# Side-chain swaps in a minibinder against a Thermoprotei 4Fe-4S dicluster protein

The target was a 4Fe-4S dicluster domain-containing protein from Thermoprotei: MGTAVKSASIEVSAESKVLVHDNSKCTACTTCMIACSMKHFGVADYEKSFIKIIFNPVVKAFEAAYCHHCDEPYCLNICPVDAIYKDKLSDGTVIVRISTLKCIGCGSCRLACPMSIPHEDPVMRVAVKCDLCDGDPECVKACPTQALRFVPRSEALNFLKKVYGW

The starting design was a 72-residue minibinder: AYIIIFLLYFTRFFIYIIRKTKNEKIRRRLRRILLYILYYYTYRINRRYRRNRRIRRILYYIYKRVYYYTQA

Here is the predicted structure of the unmutated complex.
């Protein structure tokens, strides 16, 4: 009844929260990347951060690349050992997690992700990825201009329309 | 290259079709088809153009547009 029911069949509601990034407020200071690596690895290392600040030539601005905890996640669909699953938090937010116990380190999830968010932990030799810090994302708390926000999916489209001019 | 330009225009057109479709079952099926097309090209682009940051960033833009415009 427990985690198996929570894995692939969990429906992602409009109130499930996601990260959004307002590039007009972003200074490319990379404080969010440091916060992420400190939380998950205990070190300040840009290469270990799950969130990345990138320059996007379509919008001609710096923006964040982060896990969207997709309702139909490519990483979940490609995993040969079913190590990737959906988990519902107490506030109803659905996150996509990787079981390090099941992972074989094949790297397929990274190839399937448009943001290449899953990456190899060099010590454990397994895939690791953003888990929204279990509903309390450190990257959002660390952003000095509030360019990063953690909002319901229902608000995310309108936010992105304003940001990208859609 | 030409694949990413194709994807930019193709996905915009496909989003328009999905958003004009009234039948929810058909809309969901069309979204799944579009996401599978993106899945195929994402995998190929990440393998072949791993070091090309520009192509991968355009792919990320395309993914966000498709994903959020076509969600329920």
């Amino acid at each position: 009844m427990g985690t198996a029911v929570k894995s692939a069949s969990i429906e992602v509601s409009a109130e499930s929260k996601v990260l959004v990034h307002d590039n007009s407020k972003c200074t490319a200071c990379t404080t969010c990347m440091i916060a992420c690596s400190m939380k998950h690895f205990g070190v300040a290392d840009y290469e270990k951060s799950f969130i990345k600040i990138i320059f996007n030539p379509v919008v001609k601005a710096f923006e964040a690349a982060y896990c969207h905890h997709c309702d139909e996640p490519y990483c979940l669909n490609i995993c040969p050992v079913d190590a990737i699953y959906k988990d519902k938090l107490s506030d109803g937010t659905v996150i996509v997690r990787i079981s390090t116990l099941k992972c074989i380190g094949c790297g397929s999830c990274r190839l399937a992700c448009p943001m290449s968010i899953p990456h190899e932990d060099p010590v454990m030799r397994v895939a690791v990825k953003c888990d929204l810090c279990d509903g309390d994302p450190e990257c959002v708390k660390a952003c000095p201009t509030q360019a990063l926000r953690f909002v319901p999916r229902s608000e995310a489209l309108n936010f992105l329309k304003k940001v990208y001019g859609w | 290259a030409y694949i990413i330009i194709f994807l930019l225009y193709f996905t915009r057109f496909f989003i328009y079709i999905i958003r004009k479709t009234k039948n929810e079952k058909i809309r969901r099926r069309l979204r799944r088809i579009l996401l599978y097309i993106l899945y195929y090209y994402t995998y190929r682009i990440n393998r072949r153009y791993r070091r090309n940051r520009r192509i991968r960033r355009i792919l990320y833009y395309i993914y966000k547009r498709v994903y959020y415009y076509t969600q329920a």

The binder's second helix lay along target residues Y74, I78 and L111 to P114, with salt bridges to D71 and E72 at one end. Its third helix reached from the target's P57 and V58, past H68 and M115, to Y164 and W166. All structures and outcomes here came from computation, and none was measured.

## L38R+Y39F

This variant's predicted affinity sank far below that of the starting design, and no reliable bound arrangement emerged. Binder Y39 had rested against target Y74, I78 and A112, while binder L38 only grazed Y74. Either the added charge or the missing hydroxyl could have been responsible.

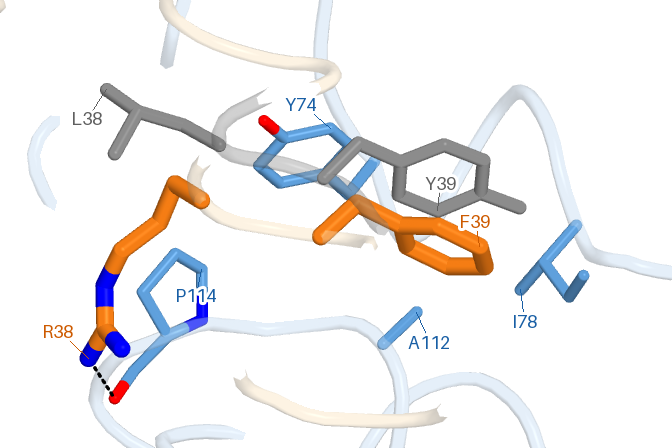
L38R+Y39F near target Y74, I78, A112 and P114, with old side chains gray, new ones orange and target residues blue. The close-ups each come from a single predicted structure, whose polar contacts are dashed; some don't hold up in repeat predictions, and the text doesn't count them.

## Y39H+N46R+R65D

The computed expectation was that Y39H+N46R+R65D greatly weakened binding. The swaps shrank the binder's ring beside target Y74, replaced an amide bonded to the target backbone at L111 and C113, and reversed a charge beside target W166. The binder could not be placed with confidence, leaving the cause unresolved.

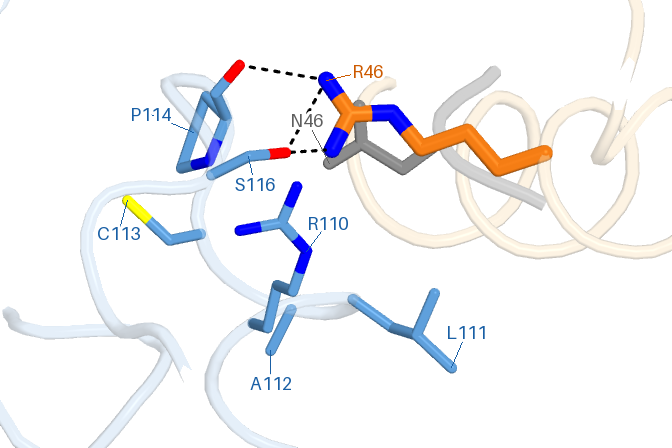
N46R beside target L111, C113 and P114.

## K64W+Y67F

For K64W+Y67F, the prediction was a steep fall in affinity, with no dependable complex. Binder K64 had formed a salt bridge with target E63, and binder Y67 had hydrogen-bonded to target R153 and the D71 backbone. Losing the charge or the hydroxyl may have mattered, as may the bulk of tryptophan.

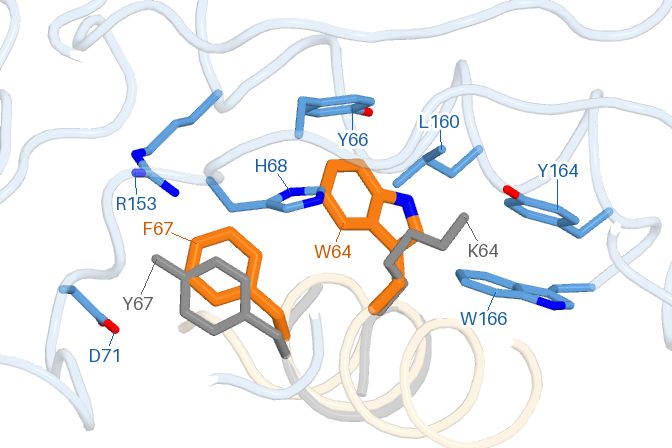
K64W+Y67F laid onto the earlier design's pose, with target H68, D71, R153 and Y164.

## N46R+Y69N

N46R+Y69N registered a predicted gain in affinity and replaced the start as the best design so far. Binder R46 kept the hydrogen bond to the target's L111 backbone, gave up the one to C113 and leaned against P114. Binder N69 still touched target W166 but lost its hydrogen bond there and its contact with L157. Elsewhere, binder Y60 gained packing against target H68. Neither swap could be credited alone.

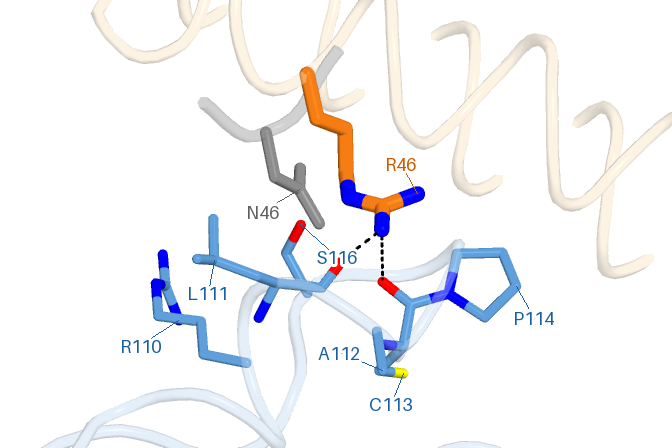
N46R with the target stretch from R110 to P114.

## L8Y+R19S

L8Y+R19S left the modelled hold on the target about as it was in the best design so far. In the binder's first helix, Y8 met target V58 as leucine had, and R19S removed a positive charge near target K161. Any relief from repulsion may have been offset by binder R31 losing its salt bridge to target D71. Neither swap was kept.

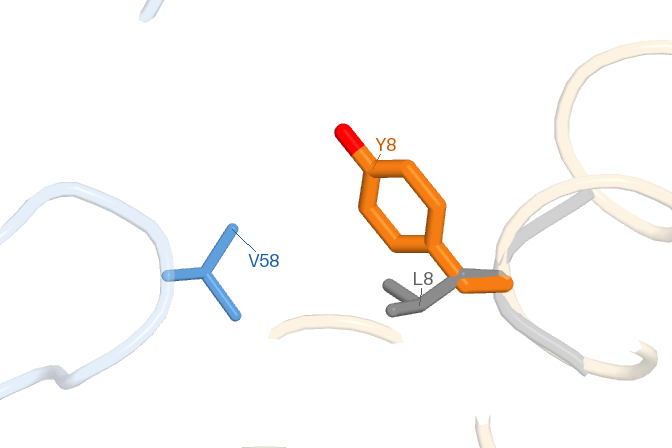
L8Y beside target V58.

## R31M+N69V

Calculations indicated that R31M+N69V was roughly neutral toward complex formation, and it was set aside. Uncharged binder M31 could not pair with target D71, and binder V69 traded packing against target W166 for a glancing touch on L157. Both lost contacts appeared dispensable, although a new hydrogen bond from binder Y63 to target Y74 may have compensated.

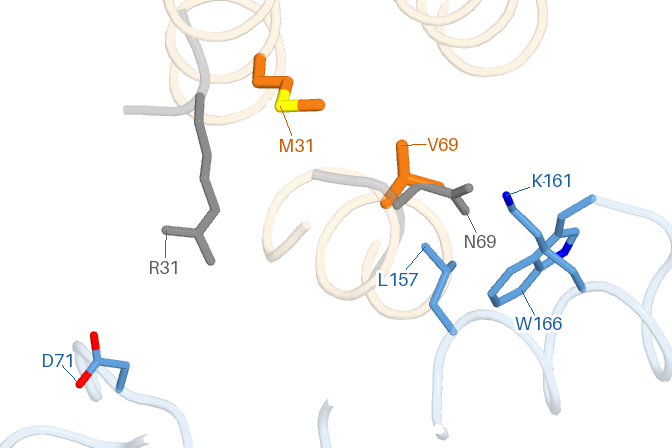
R31M+N69V with target D71, L157 and W166.

## I58L+R65I

Predicted affinity for I58L+R65I dropped far below the best design so far. On the binder's third helix, I58 had lain against target P57 and V58, and R65 against target W166. Both replacements were hydrophobic, yet no credible complex resulted, suggesting that nonpolar character alone did not satisfy these surfaces.

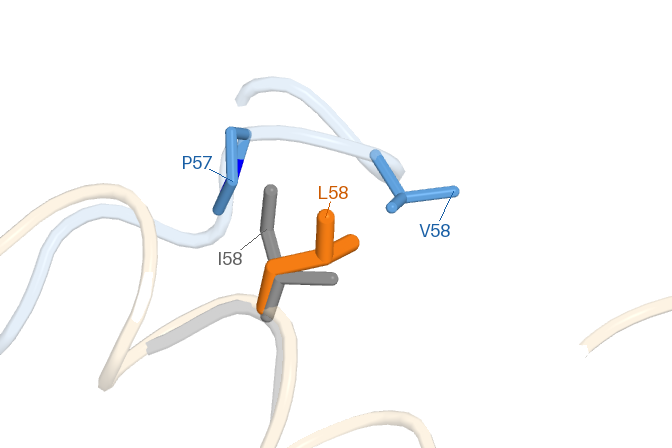
I58L beside target P57 and V58.

## K64T+R65M

K64T+R65M was expected to weaken binding. Binder M65 preserved the contact with target W166, but the short T64 only brushed the target, giving up lysine's salt bridge to E63 and hydrogen bond to Y164. This made binder position 64 the likelier source of the loss, without isolating it.

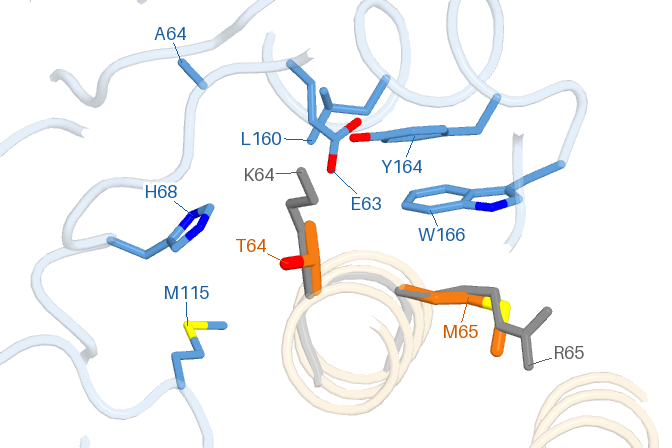
K64T+R65M with target E63, H68, Y164 and W166.

## K64I+R65Y+Y68R

With K64I+R65Y+Y68R, computed affinity was much weaker and the binding geometry uncertain. Besides removing the lysine paired with target E63, the variant replaced binder Y68, which had hydrogen-bonded to target H68 and nestled against A156 and L160. Arginine plausibly suited that largely nonpolar patch poorly.

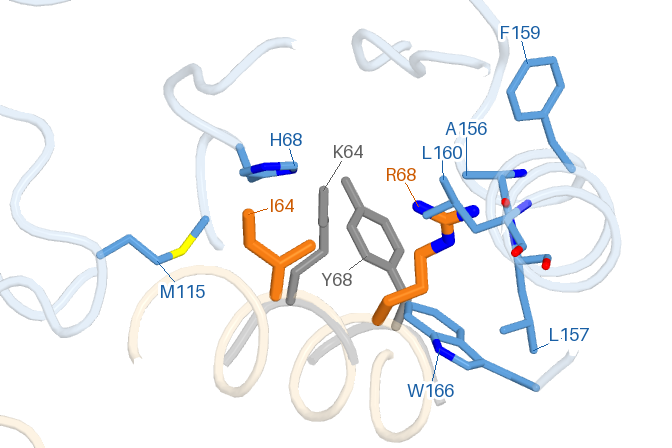
K64I+Y68R superimposed on the earlier design's pose, with target H68, M115, A156 and L160.

## Y39H+Y61N+Y63F

The prediction flagged Y39H+Y61N+Y63F as a large affinity loss. Binder H39 retained its contacts with target Y74 and A112, and binder F63 still covered target P114 and M115. Binder N61, however, lost the tyrosine's reach across target N56, V58, V59, Y164 and W166, including its hydrogen bond to W166. That missing ring was the most plausible cause.

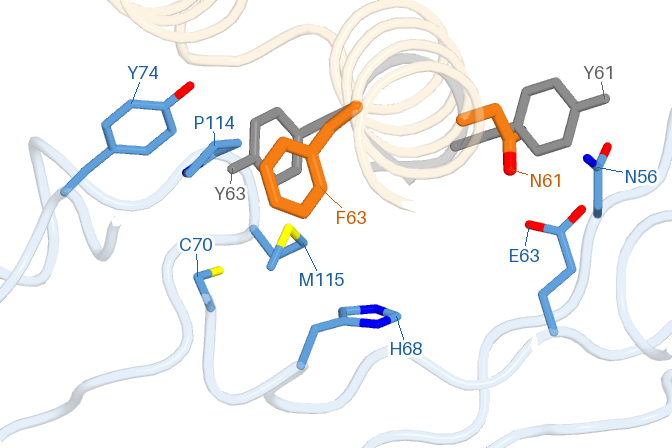
Y61N+Y63F with target N56, E63, Y74, P114 and M115.

## R65D+Y68R

R65D+Y68R left the predicted hold far looser, with no trustworthy placement of the binder. An acid replaced the arginine lying against target W166, and a positive charge replaced the ring against target A156 and L160. Burying either charge could have been costly, but their effects could not be separated.

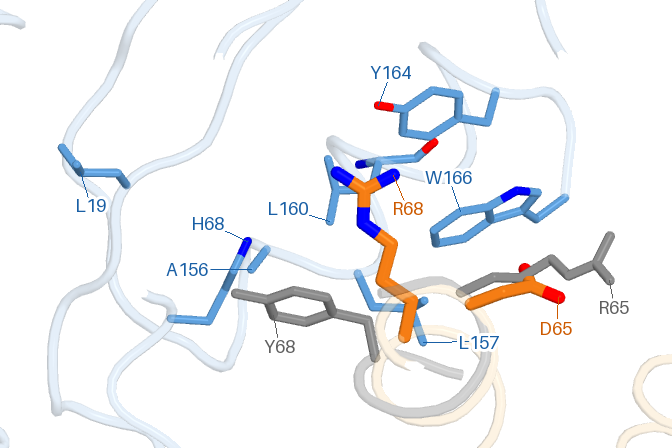
R65D+Y68R overlaid on the earlier design's pose, with target H68, A156, L160 and W166.

## F13Y+L35R+Y60R

Calculations indicated that F13Y+L35R+Y60R strongly disfavored complex formation, and they gave no convincing bound structure. Binder F13 had made no lasting contact, whereas binder L35 adjoined target Y74 and binder Y60 sat among target A65, H68, M115 and I117. Placing arginines on these mostly nonpolar surfaces seemed the likelier problem.

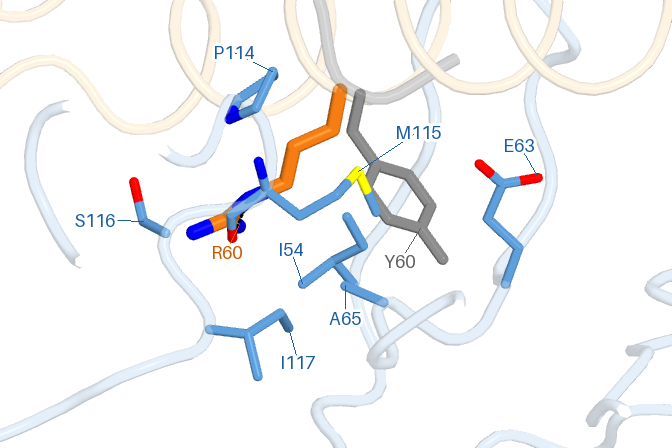
Y60R among target I54, E63, A65, M115 and I117.

## R57H+Y63W

This variant's predicted affinity rose above the best design so far, and both swaps were carried forward. Binder W63 kept target P114 and M115 and also reached Y74, as a broader ring could. Binder H57 stayed against target I54, exchanging contact with P57 for a hydrogen bond to the F55 backbone. Either change might have outweighed the binder's lost polar contacts with target D71.

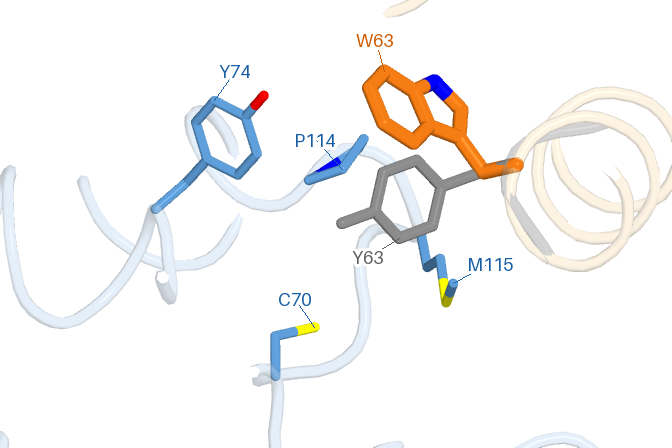
Y63W with target C70, Y74, P114 and M115.

## H57R+K64I

The expectation for H57R+K64I was weaker binding than in the best design so far. Restoring binder R57 removed the hydrogen bond to target F55. Binder I64 fitted against target H68, M115 and Y164 but could not bond to E63 or Y164 as lysine had. Nonpolar packing apparently failed to repay these polar losses.

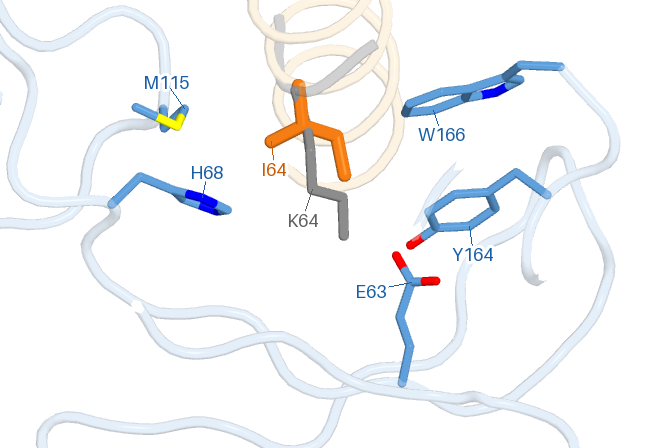
K64I with target E63, H68, M115 and Y164.

## Y39Q+Y43T

Y39Q+Y43T left computed affinity essentially unchanged and was not retained. Binder Q39 reproduced tyrosine's contact with target Y74 and its hydrogen bond to the A112 backbone. Binder T43, like its predecessor, merely skimmed target L111. Neither of these second-helix positions seemed to require an aromatic ring.

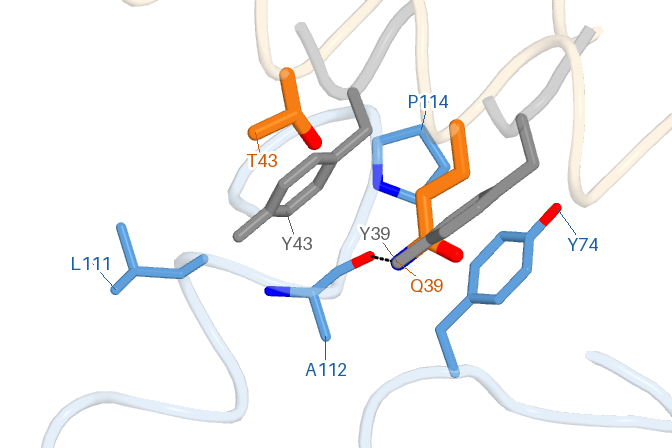
Y39Q+Y43T with target Y74, L111, A112 and P114.

## R54E+Y61V+Y67H

R54E+Y61V+Y67H registered a large predicted loss of affinity. Binder V61 reached only target N56, abandoning V58, V59, Y164 and W166. Binder E54 lost touch with target P57, and binder H67 stayed against target C70 without the hydrogen bond to R153. As with Y61N, shrinking binder position 61 looked especially damaging.

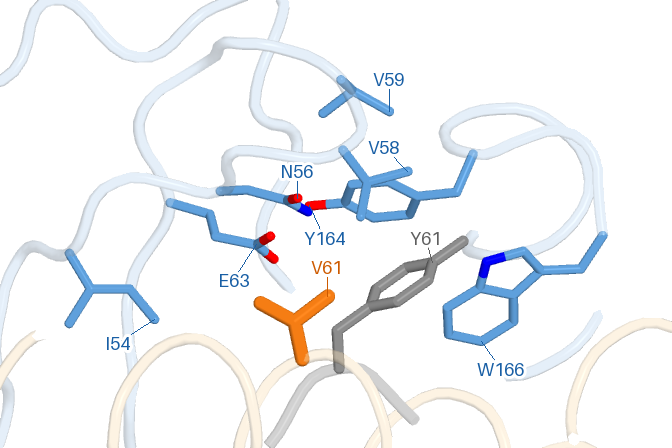
Y61V with target N56, V58, V59, Y164 and W166.

## R54E+Y60V+Y67H

R54E+Y60V+Y67H tightened the modelled hold and became the best design so far. Binder E54 lay against target P57 and V58, and binder H67 against target C70. Binder V60 kept only target M115, shedding tyrosine's hydrogen bonds, so the contacts did not readily explain the gain. Because the preceding variant shared R54E+Y67H, the contrast suggested that valine was far better tolerated at binder position 60 than at 61.

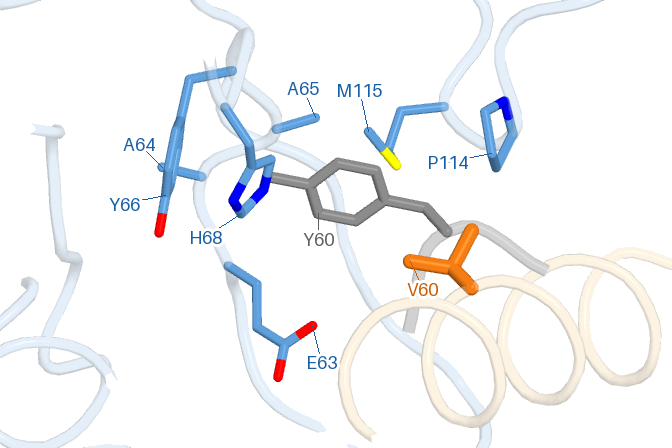
Y60V with target A65, Y66, H68 and M115.

## L38Y+V60I+W63Q

By calculation, L38Y+V60I+W63Q heavily disfavored complex formation, and no well-defined binding mode remained. Binder W63 had spanned target H68, C70, Y74, P114 and M115, a surface that the smaller, polar glutamine probably could not cover. The enlarged binder residues at 38 and 60 may also have contributed.

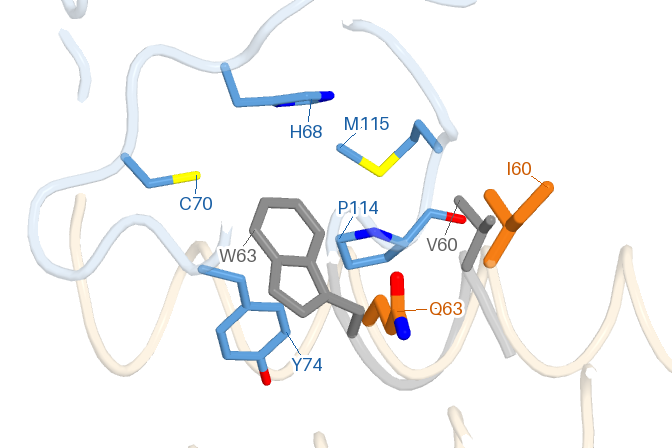
V60I+W63Q laid onto the earlier design's pose, with target H68, C70, Y74, P114 and M115.

## N46R+R54E+R57H+Y60V+Y63W+Y67H+Y69N

The best design overall combined these swaps and was predicted to bind far better than the start: AYIIIFLLYFTRFFIYIIRKTKNEKIRRRLRRILLYILYYYTYRIRRRYRRNREIRHILVYIWKRVHYNTQA

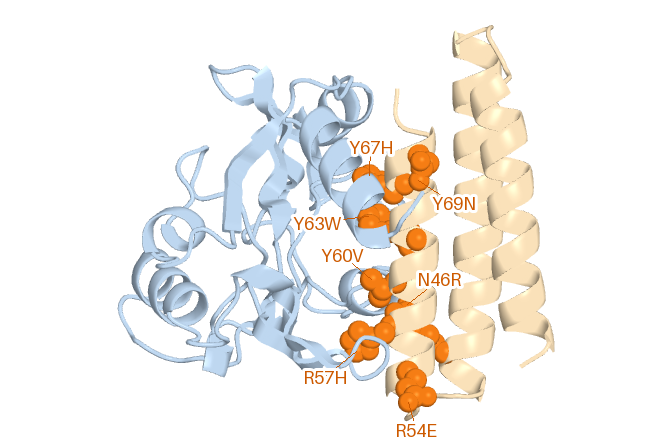
The final complex, with the target pale blue, the binder pale orange and side chains that differ from the start as orange spheres.

The predictions favored an interface carried by aromatic residues on the binder's third helix: Y61 against target Y164 and W166, W63 across target Y74, P114 and M115, and Y68 between target H68 and L160. On the binder's second helix, they supported side chains able to hydrogen-bond to the target backbone, with arginine at 46 and either tyrosine or glutamine at 39. Binder positions 43, 60, 67 and 69 accepted smaller residues.

The predictions disfavored small side chains at binder positions 61 and 63, and variants with arginine at 35, 38, 60 or 68. Every variant replacing binder K64 or R65 also fared worse, favoring long, basic side chains there, although K64 made no steady contact in the final complex. Since swaps always came in groups, each of these preferences remained an inference.